Fitting a nanobody to an ABM domain-containing protein

The target, an ABM domain-containing protein from Gammaproteobacteria: MSYQLLVEFNVKPEKLADFVEIMQGAKSAIAGAAGCNGVQVLVSEDQPNKIVLSEHWATKEQHEDYAEAMRASGAMDKMAEFLQELPVSETFLIR

The starting nanobody: EVQLVESGGGVVQPGGSLRLSCVASRIISIFSSMAWYRQTPGNQRDWLATINPAGSTTYADSVKGRFTVSRDNAKNTVYLQMNSLRPEDTALYYCRDQTRGYWGQGTLVTVSS

Backbone model:
Amino acid sequence: MSYQLLVEFNVKPEKLADFVEIMQGAKSAIAGAAGCNGVQVLVSEDQPNKIVLSEHWATKEQHEDYAEAMRASGAMDKMAEFLQELPVSETFLIR
Amino acid sequence: EVQLVESGGGVVQPGGSLRLSCVASRIISIFSSMAWYRQTPGNQRDWLATINPAGSTTYADSVKGRFTVSRDNAKNTVYLQMNSLRPEDTALYYCRDQTRGYWGQGTLVTVSS
Repeated sequence: MSYQLLVEFNVKPEKLADFVEIMQGAKSAIAGAAGCNGVQVLVSEDQPNKIVLSEHWATKEQHEDYAEAMRASGAMDKMAEFLQELPVSETFLIR
Repeated sequence: EVQLVESGGGVVQPGGSLRLSCVASRIISIFSSMAWYRQTPGNQRDWLATINPAGSTTYADSVKGRFTVSRDNAKNTVYLQMNSLRPEDTALYYCRDQTRGYWGQGTLVTVSS
């Protein structure tokens, strides 16, 4: 069962350029992960420090495997240094 | 300007071990595939090992079973554990951000009795 994940980041203004570069790397890594059917990095036109990572996964389990690997590697800890608050995420089913 | 710095090289006897580190201080490499290479004078750089962002690894046959690549993304750091070292492992060792194409400066490993 496929689904869409949207992850919203509220980025520290002084770190925005660096975080956008991190997100381009994330886009490339996620696009190559097993089960990814698409990924986009979106920047809000009205709130430039708001960035959304849109991920399309073939199965929930494949996303969960990827996310666990990223948590275990310390990637989330490193990204947190760039954020004003914890990311907010929501999952959707694709019909 | 160099964005990757290798360290941990040195002189070791055959059969010994070393752990190399590669720290990215100006670039964030946590979503890059990272690799180790080595080079002897007059030769091209030889690929040794790659680790992708999710931690999956691949190795050249010449080092498989003896070398282990790992990463600590909280520290933006990649490691190469080298065991059972042989004189033919003597070389300048480089780390590389494979995704972006950046090279480090290299750290020298000498295996000699």

The site is helical. In the binder's CDR1, Phe31 lies among target Ile22, Gly25, Ala26, Ala29, Met70 and Met79, while Ile30 rests on target Ala75 and Lys78. In CDR3, Arg100 forms a salt bridge with target Glu21.

Residues belong to the binder unless marked as the target's, and numbering is sequential along each chain. Each variant is made from and compared with the template, the best design so far. All structures and binding effects here are computed, not measured.

Problem 1. I need a binder at least as good as the template. Does R100H clear that bar?

Solution. Yes, it is predicted to surpass it and becomes the template. His100 trades the salt bridge for a hydrogen bond to the backbone of target Glu21 and adds packing against target Gln24. A compact ring may suit this helix better than a long charged chain.

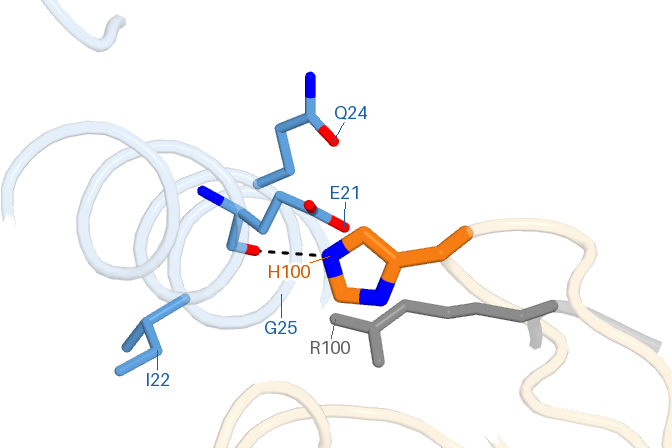
R100H beside target Glu21 and Gln24, with the old side chain gray, the new one orange and target residues blue. Throughout, dashed lines are the polar contacts of just the one model drawn; the text counts only contacts that most of the models share.

Problem 2. Would you expect I28V+S56K to destabilise the complex?

Solution. No, the complex is predicted to be stabilised, and both changes are kept. Val28 in CDR1 meets target Asp18 and Glu21 as isoleucine does, and position 56 in CDR2 makes no lasting contact either way. The contacts leave the gain unexplained.

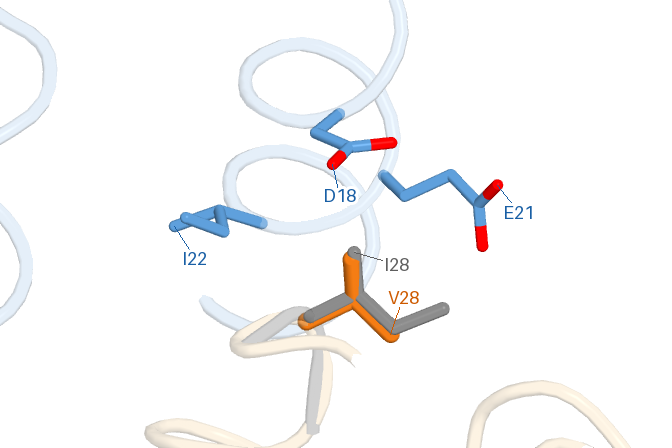
I28V beside target Asp18, Glu21 and Ile22.

Problem 3. What is the expected affinity change for I30L?

Solution. A predicted decrease, so the template stays. Leu30 keeps target Ala75, Lys78 and Met79 but loses target Ile22. Moving the side chain's branch point may cost useful hydrophobic packing.

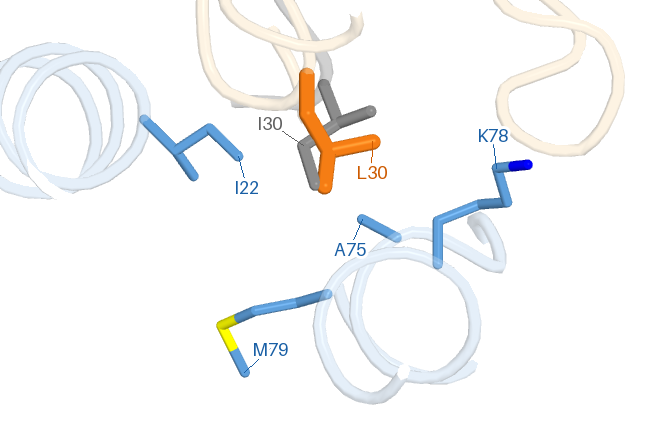
I30L among target Ile22, Ala75, Lys78 and Met79.

Problem 4. What consequence does R26Y+I27V have for binding?

Solution. Predicted binding becomes much weaker, and the pair is dropped. In the template's CDR1, Arg26 forms salt bridges with target Asp18 and Glu21, and Ile27 lies against target Lys78 and Phe82. The variant cannot be placed reliably, so lost charge and reduced packing are only possible causes.

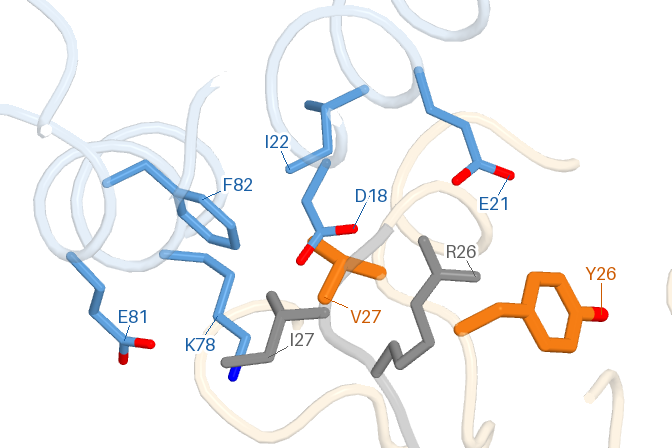
R26Y+I27V near target Asp18, Glu21, Lys78 and Phe82.

Problem 5. Would S33I+T99V be a step backward?

Solution. No, it is a predicted step forward and the new template. Ile33 in CDR1 reaches target Ser28 and Ala29, where serine has no stable contact. Val99 in CDR3 settles against target Gln24, Gly25 and Ser28, which threonine only grazes. Phe31 also gains a backbone hydrogen bond with target Ala26. These small target residues plausibly leave room for nonpolar side chains, though neither change can be credited alone.

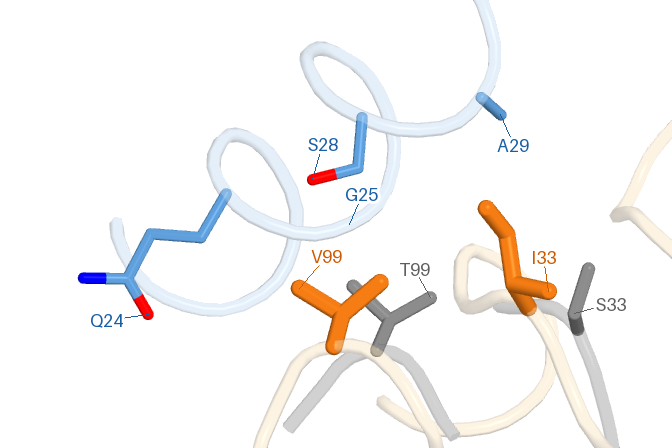
S33I+T99V against target Gln24, Gly25, Ser28 and Ala29.

Problem 6. I'm worried R26K+I33V might harm binding. Should I be?

Solution. Yes, binding is predicted to worsen, so the template stands. Lys26 keeps the salt bridge to target Asp18 but not to target Glu21, which also loses its hydrogen bond from binder Tyr102. Val33 retains target Ala29 but gives up target Ser28. Either change could be responsible.

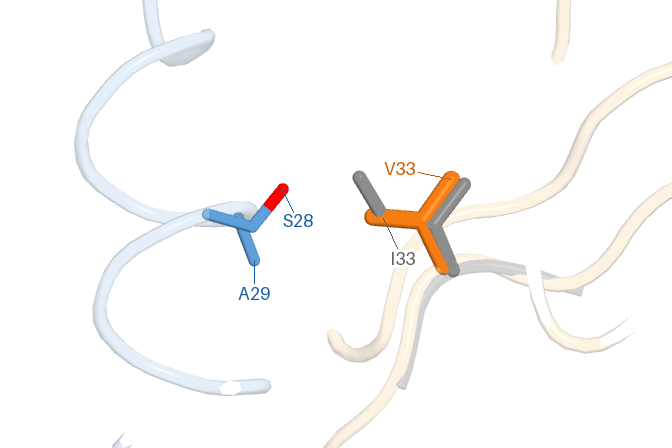
I33V beside target Ser28 and Ala29.

Problem 7. Does V28F+A54H at least match the template?

Solution. No, it is predicted to fall far short and is discarded. In the template, Val28 touches target Glu21 and Ile22, and Ala54 in CDR2 touches target Tyr66, Ala69 and Met70. Rings might crowd either spot, but no dependable model of the complex emerges.

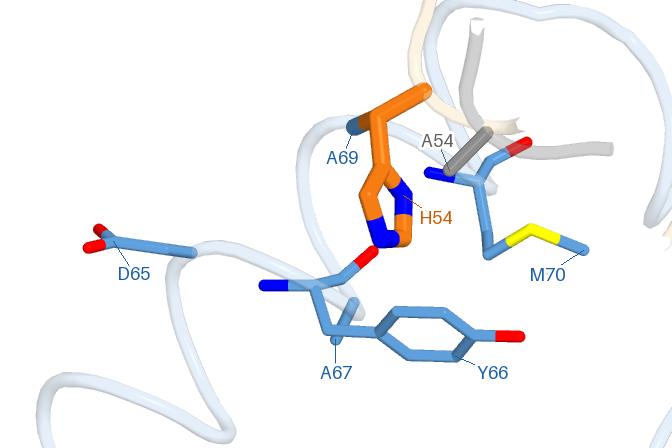
A54H near target Tyr66, Ala69 and Met70.

Problem 8. Would you expect I30L to destabilise the present template's complex?

Solution. No, predicted stability stays about the same, and Ile30 remains. Leu30 holds target Lys78 but loses target Ala75. Ile30 no longer touches target Ile22 in this template, which may be why the swap now costs less.

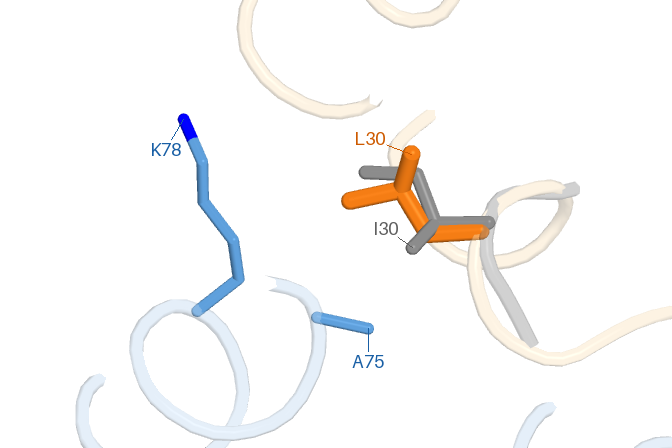
I30L beside target Ala75 and Lys78.

Problem 9. What affinity change is expected for I33M+Y102S?

Solution. A computed decrease, so neither is kept. Met33 only brushes target Ser28 and leaves target Ala29, while Ser102 in CDR3 lacks tyrosine's hydrogen bond to target Glu21. Phe31 loses its backbone hydrogen bond too. Any of these losses could contribute.

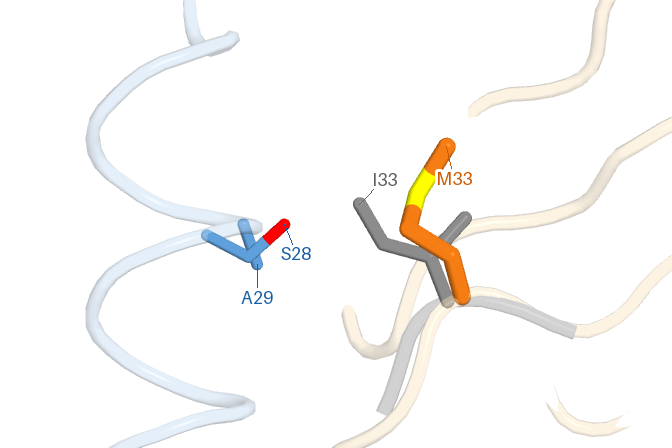
I33M beside target Ser28 and Ala29.

Problem 10. What does N52W do to binding?

Solution. Modelled binding becomes much weaker, so Asn52 stays. This CDR2 asparagine skims target Ala29 and Tyr66. Tryptophan presses on target Ala29, but Phe31 loses its backbone bond to target Ala26, and Ala54 leaves target Ala69. The bulky ring may shift the neighbouring loops.

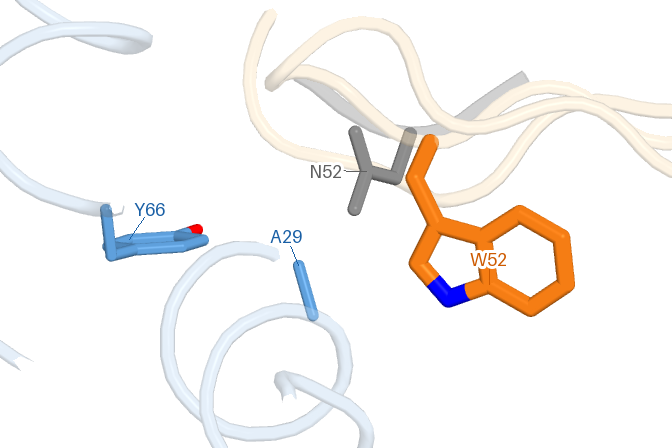
N52W beside target Ala29 and Tyr66.

Problem 11. Would V28T+A54H set this binder back?

Solution. Yes, predicted binding worsens greatly, and the variant is dropped. It has no reliable bound arrangement to compare with the template's packing at Val28 and Ala54. Both variants containing His54 fare very poorly, suggesting that a polar ring is ill suited beside target Tyr66 and Met70, though neither isolates it.

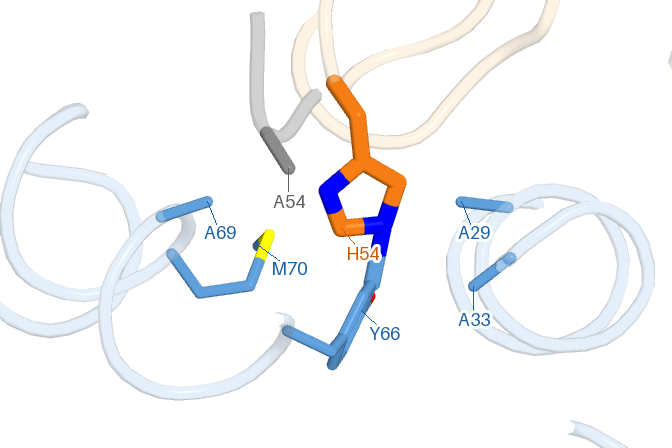
A54H near target Ala29, Tyr66, Ala69 and Met70.

Problem 12. Should I worry that I33F might hurt binding?

Solution. Yes, binding is predicted to worsen, and Ile33 stays. Although larger, phenylalanine makes only glancing contact with target Ser28 and Ala29, and Phe31 again loses its backbone bond. Isoleucine's shape seems to fit here better than that of valine, methionine or phenylalanine.

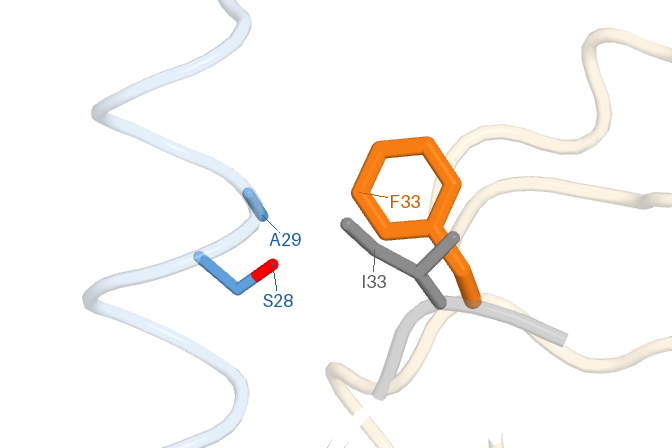
I33F beside target Ser28 and Ala29.

Problem 13. I need to equal the template or beat it. Does R26K+I30L qualify?

Solution. Yes, it is predicted to surpass the template and replaces it. Lys26 pairs with target Asp18 alone, and Leu30 covers target Ala75 and Lys78 as isoleucine does. Nearby, Ile27 gains target Lys78 and Val28 gains target Asp18. Since I30L alone is about neutral on the same template, lysine or the combination may seat CDR1 better. That also casts suspicion on I33V in Problem 6.

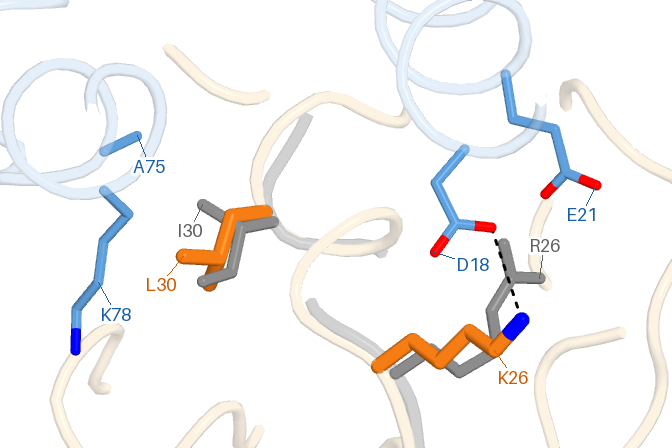
R26K+I30L near target Asp18, Glu21, Ala75 and Lys78.

Problem 14. Would you expect L30K+I33G to destabilise the complex?

Solution. Yes, severe destabilisation is predicted, and the template stands. No trustworthy placement is found. Lysine may be repelled by target Lys78, which Leu30 lies against, and glycine has no side chain to cover target Ser28 and Ala29.

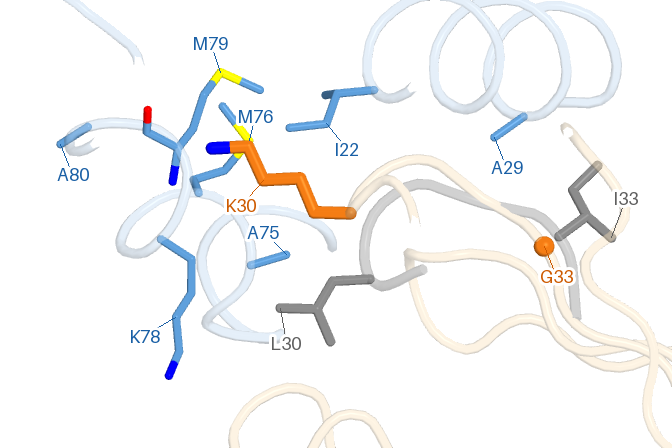
L30K+I33G laid onto the template's pose, near target Ala29, Ala75 and Lys78.

Problem 15. What is the expected affinity change for F31Y?

Solution. A large predicted decrease, so Phe31 stays. Tyrosine adds hydrogen bonds to the backbone of target Ala75 and Met79 but loses target Met70, and Leu30 leaves target Lys78. The new bonds probably cannot repay the cost of fitting a hydroxyl into this hydrophobic pocket.

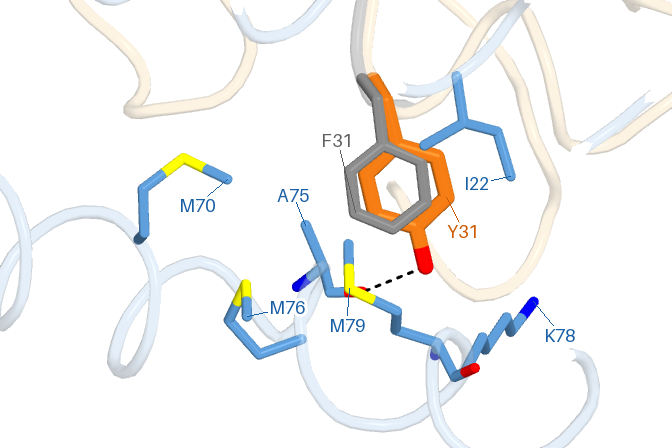
F31Y among target Ile22, Met70, Ala75 and Met79.

Problem 16. What consequence does H100Y have for binding?

Solution. Predicted binding becomes much weaker, so His100 stays. Tyrosine preserves histidine's contacts with target Glu21, but Tyr102 loses its hydrogen bond there, Val99 leaves target Gln24, and Leu30 leaves target Ala75. The larger ring may displace its neighbours.

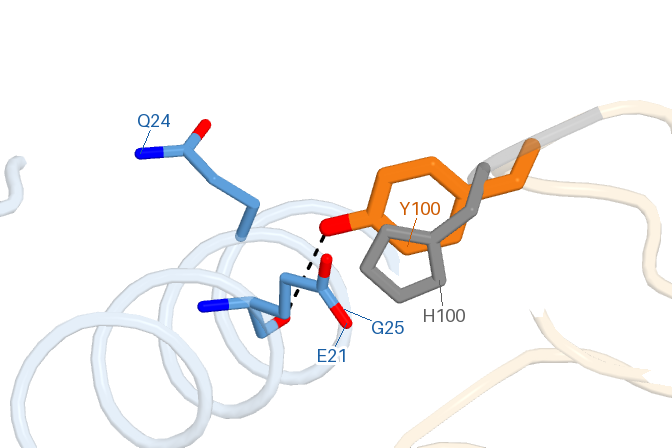
H100Y beside target Glu21, Gln24 and Gly25.

Problem 17. Would A54I be a step backward?

Solution. No, it is a predicted step forward and is kept. Ile54 retains alanine's contacts with target Tyr66 and Met70 and adds target Ala69. This patch apparently accepts more bulk when it is aliphatic.

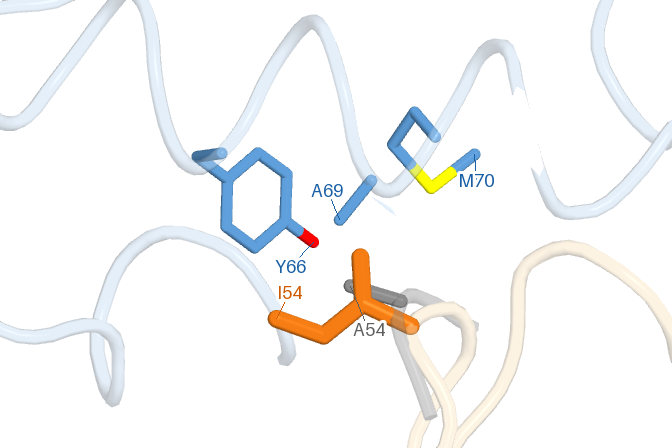
A54I against target Tyr66, Ala69 and Met70.

The best design carries R26K+I28V+I30L+S33I+A54I+S56K+T99V+R100H and is predicted to bind far better than the start, with a confidently modelled interface: EVQLVESGGGVVQPGGSLRLSCVASKIVSLFSIMAWYRQTPGNQRDWLATINPIGKTTYADSVKGRFTVSRDNAKNTVYLQMNSLRPEDTALYYCRDQVHGYWGQGTLVTVSS

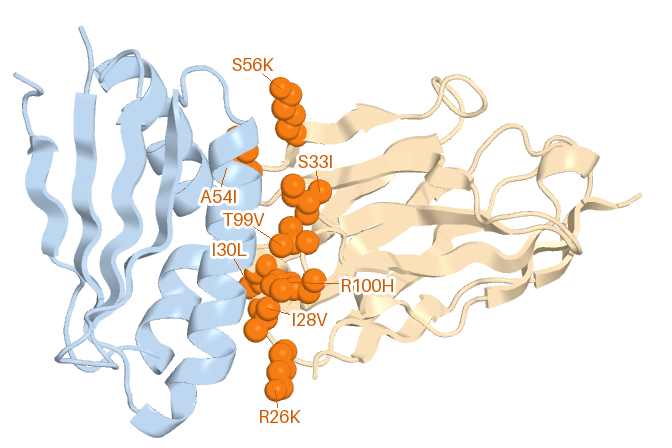
The final complex, with the target pale blue, the binder pale orange and side chains that differ from the start as orange spheres.

The predictions favor a hydrophobic centre, with Phe31 among target Ile22, Met70, Ala75 and Met79 and its backbone bonded to target Ala26. Branched aliphatic side chains surround it: Ile33 and Val99 over the small residues around target Ser28, Ile54 beside target Tyr66, and Ile27 and Leu30 against target Lys78. The choice between leucine and isoleucine at position 30 depends on context. At the acidic edge, they favor a positive residue at 26 facing target Asp18, with His100 and Tyr102 hydrogen bonding to target Glu21.

They disfavor tyrosine at 31 or 100, tryptophan at 52 and phenylalanine at 33. Paired changes also warn, less directly, against histidine at 54, other replacements for Ile33, removing the charge at 26 and adding one at 30.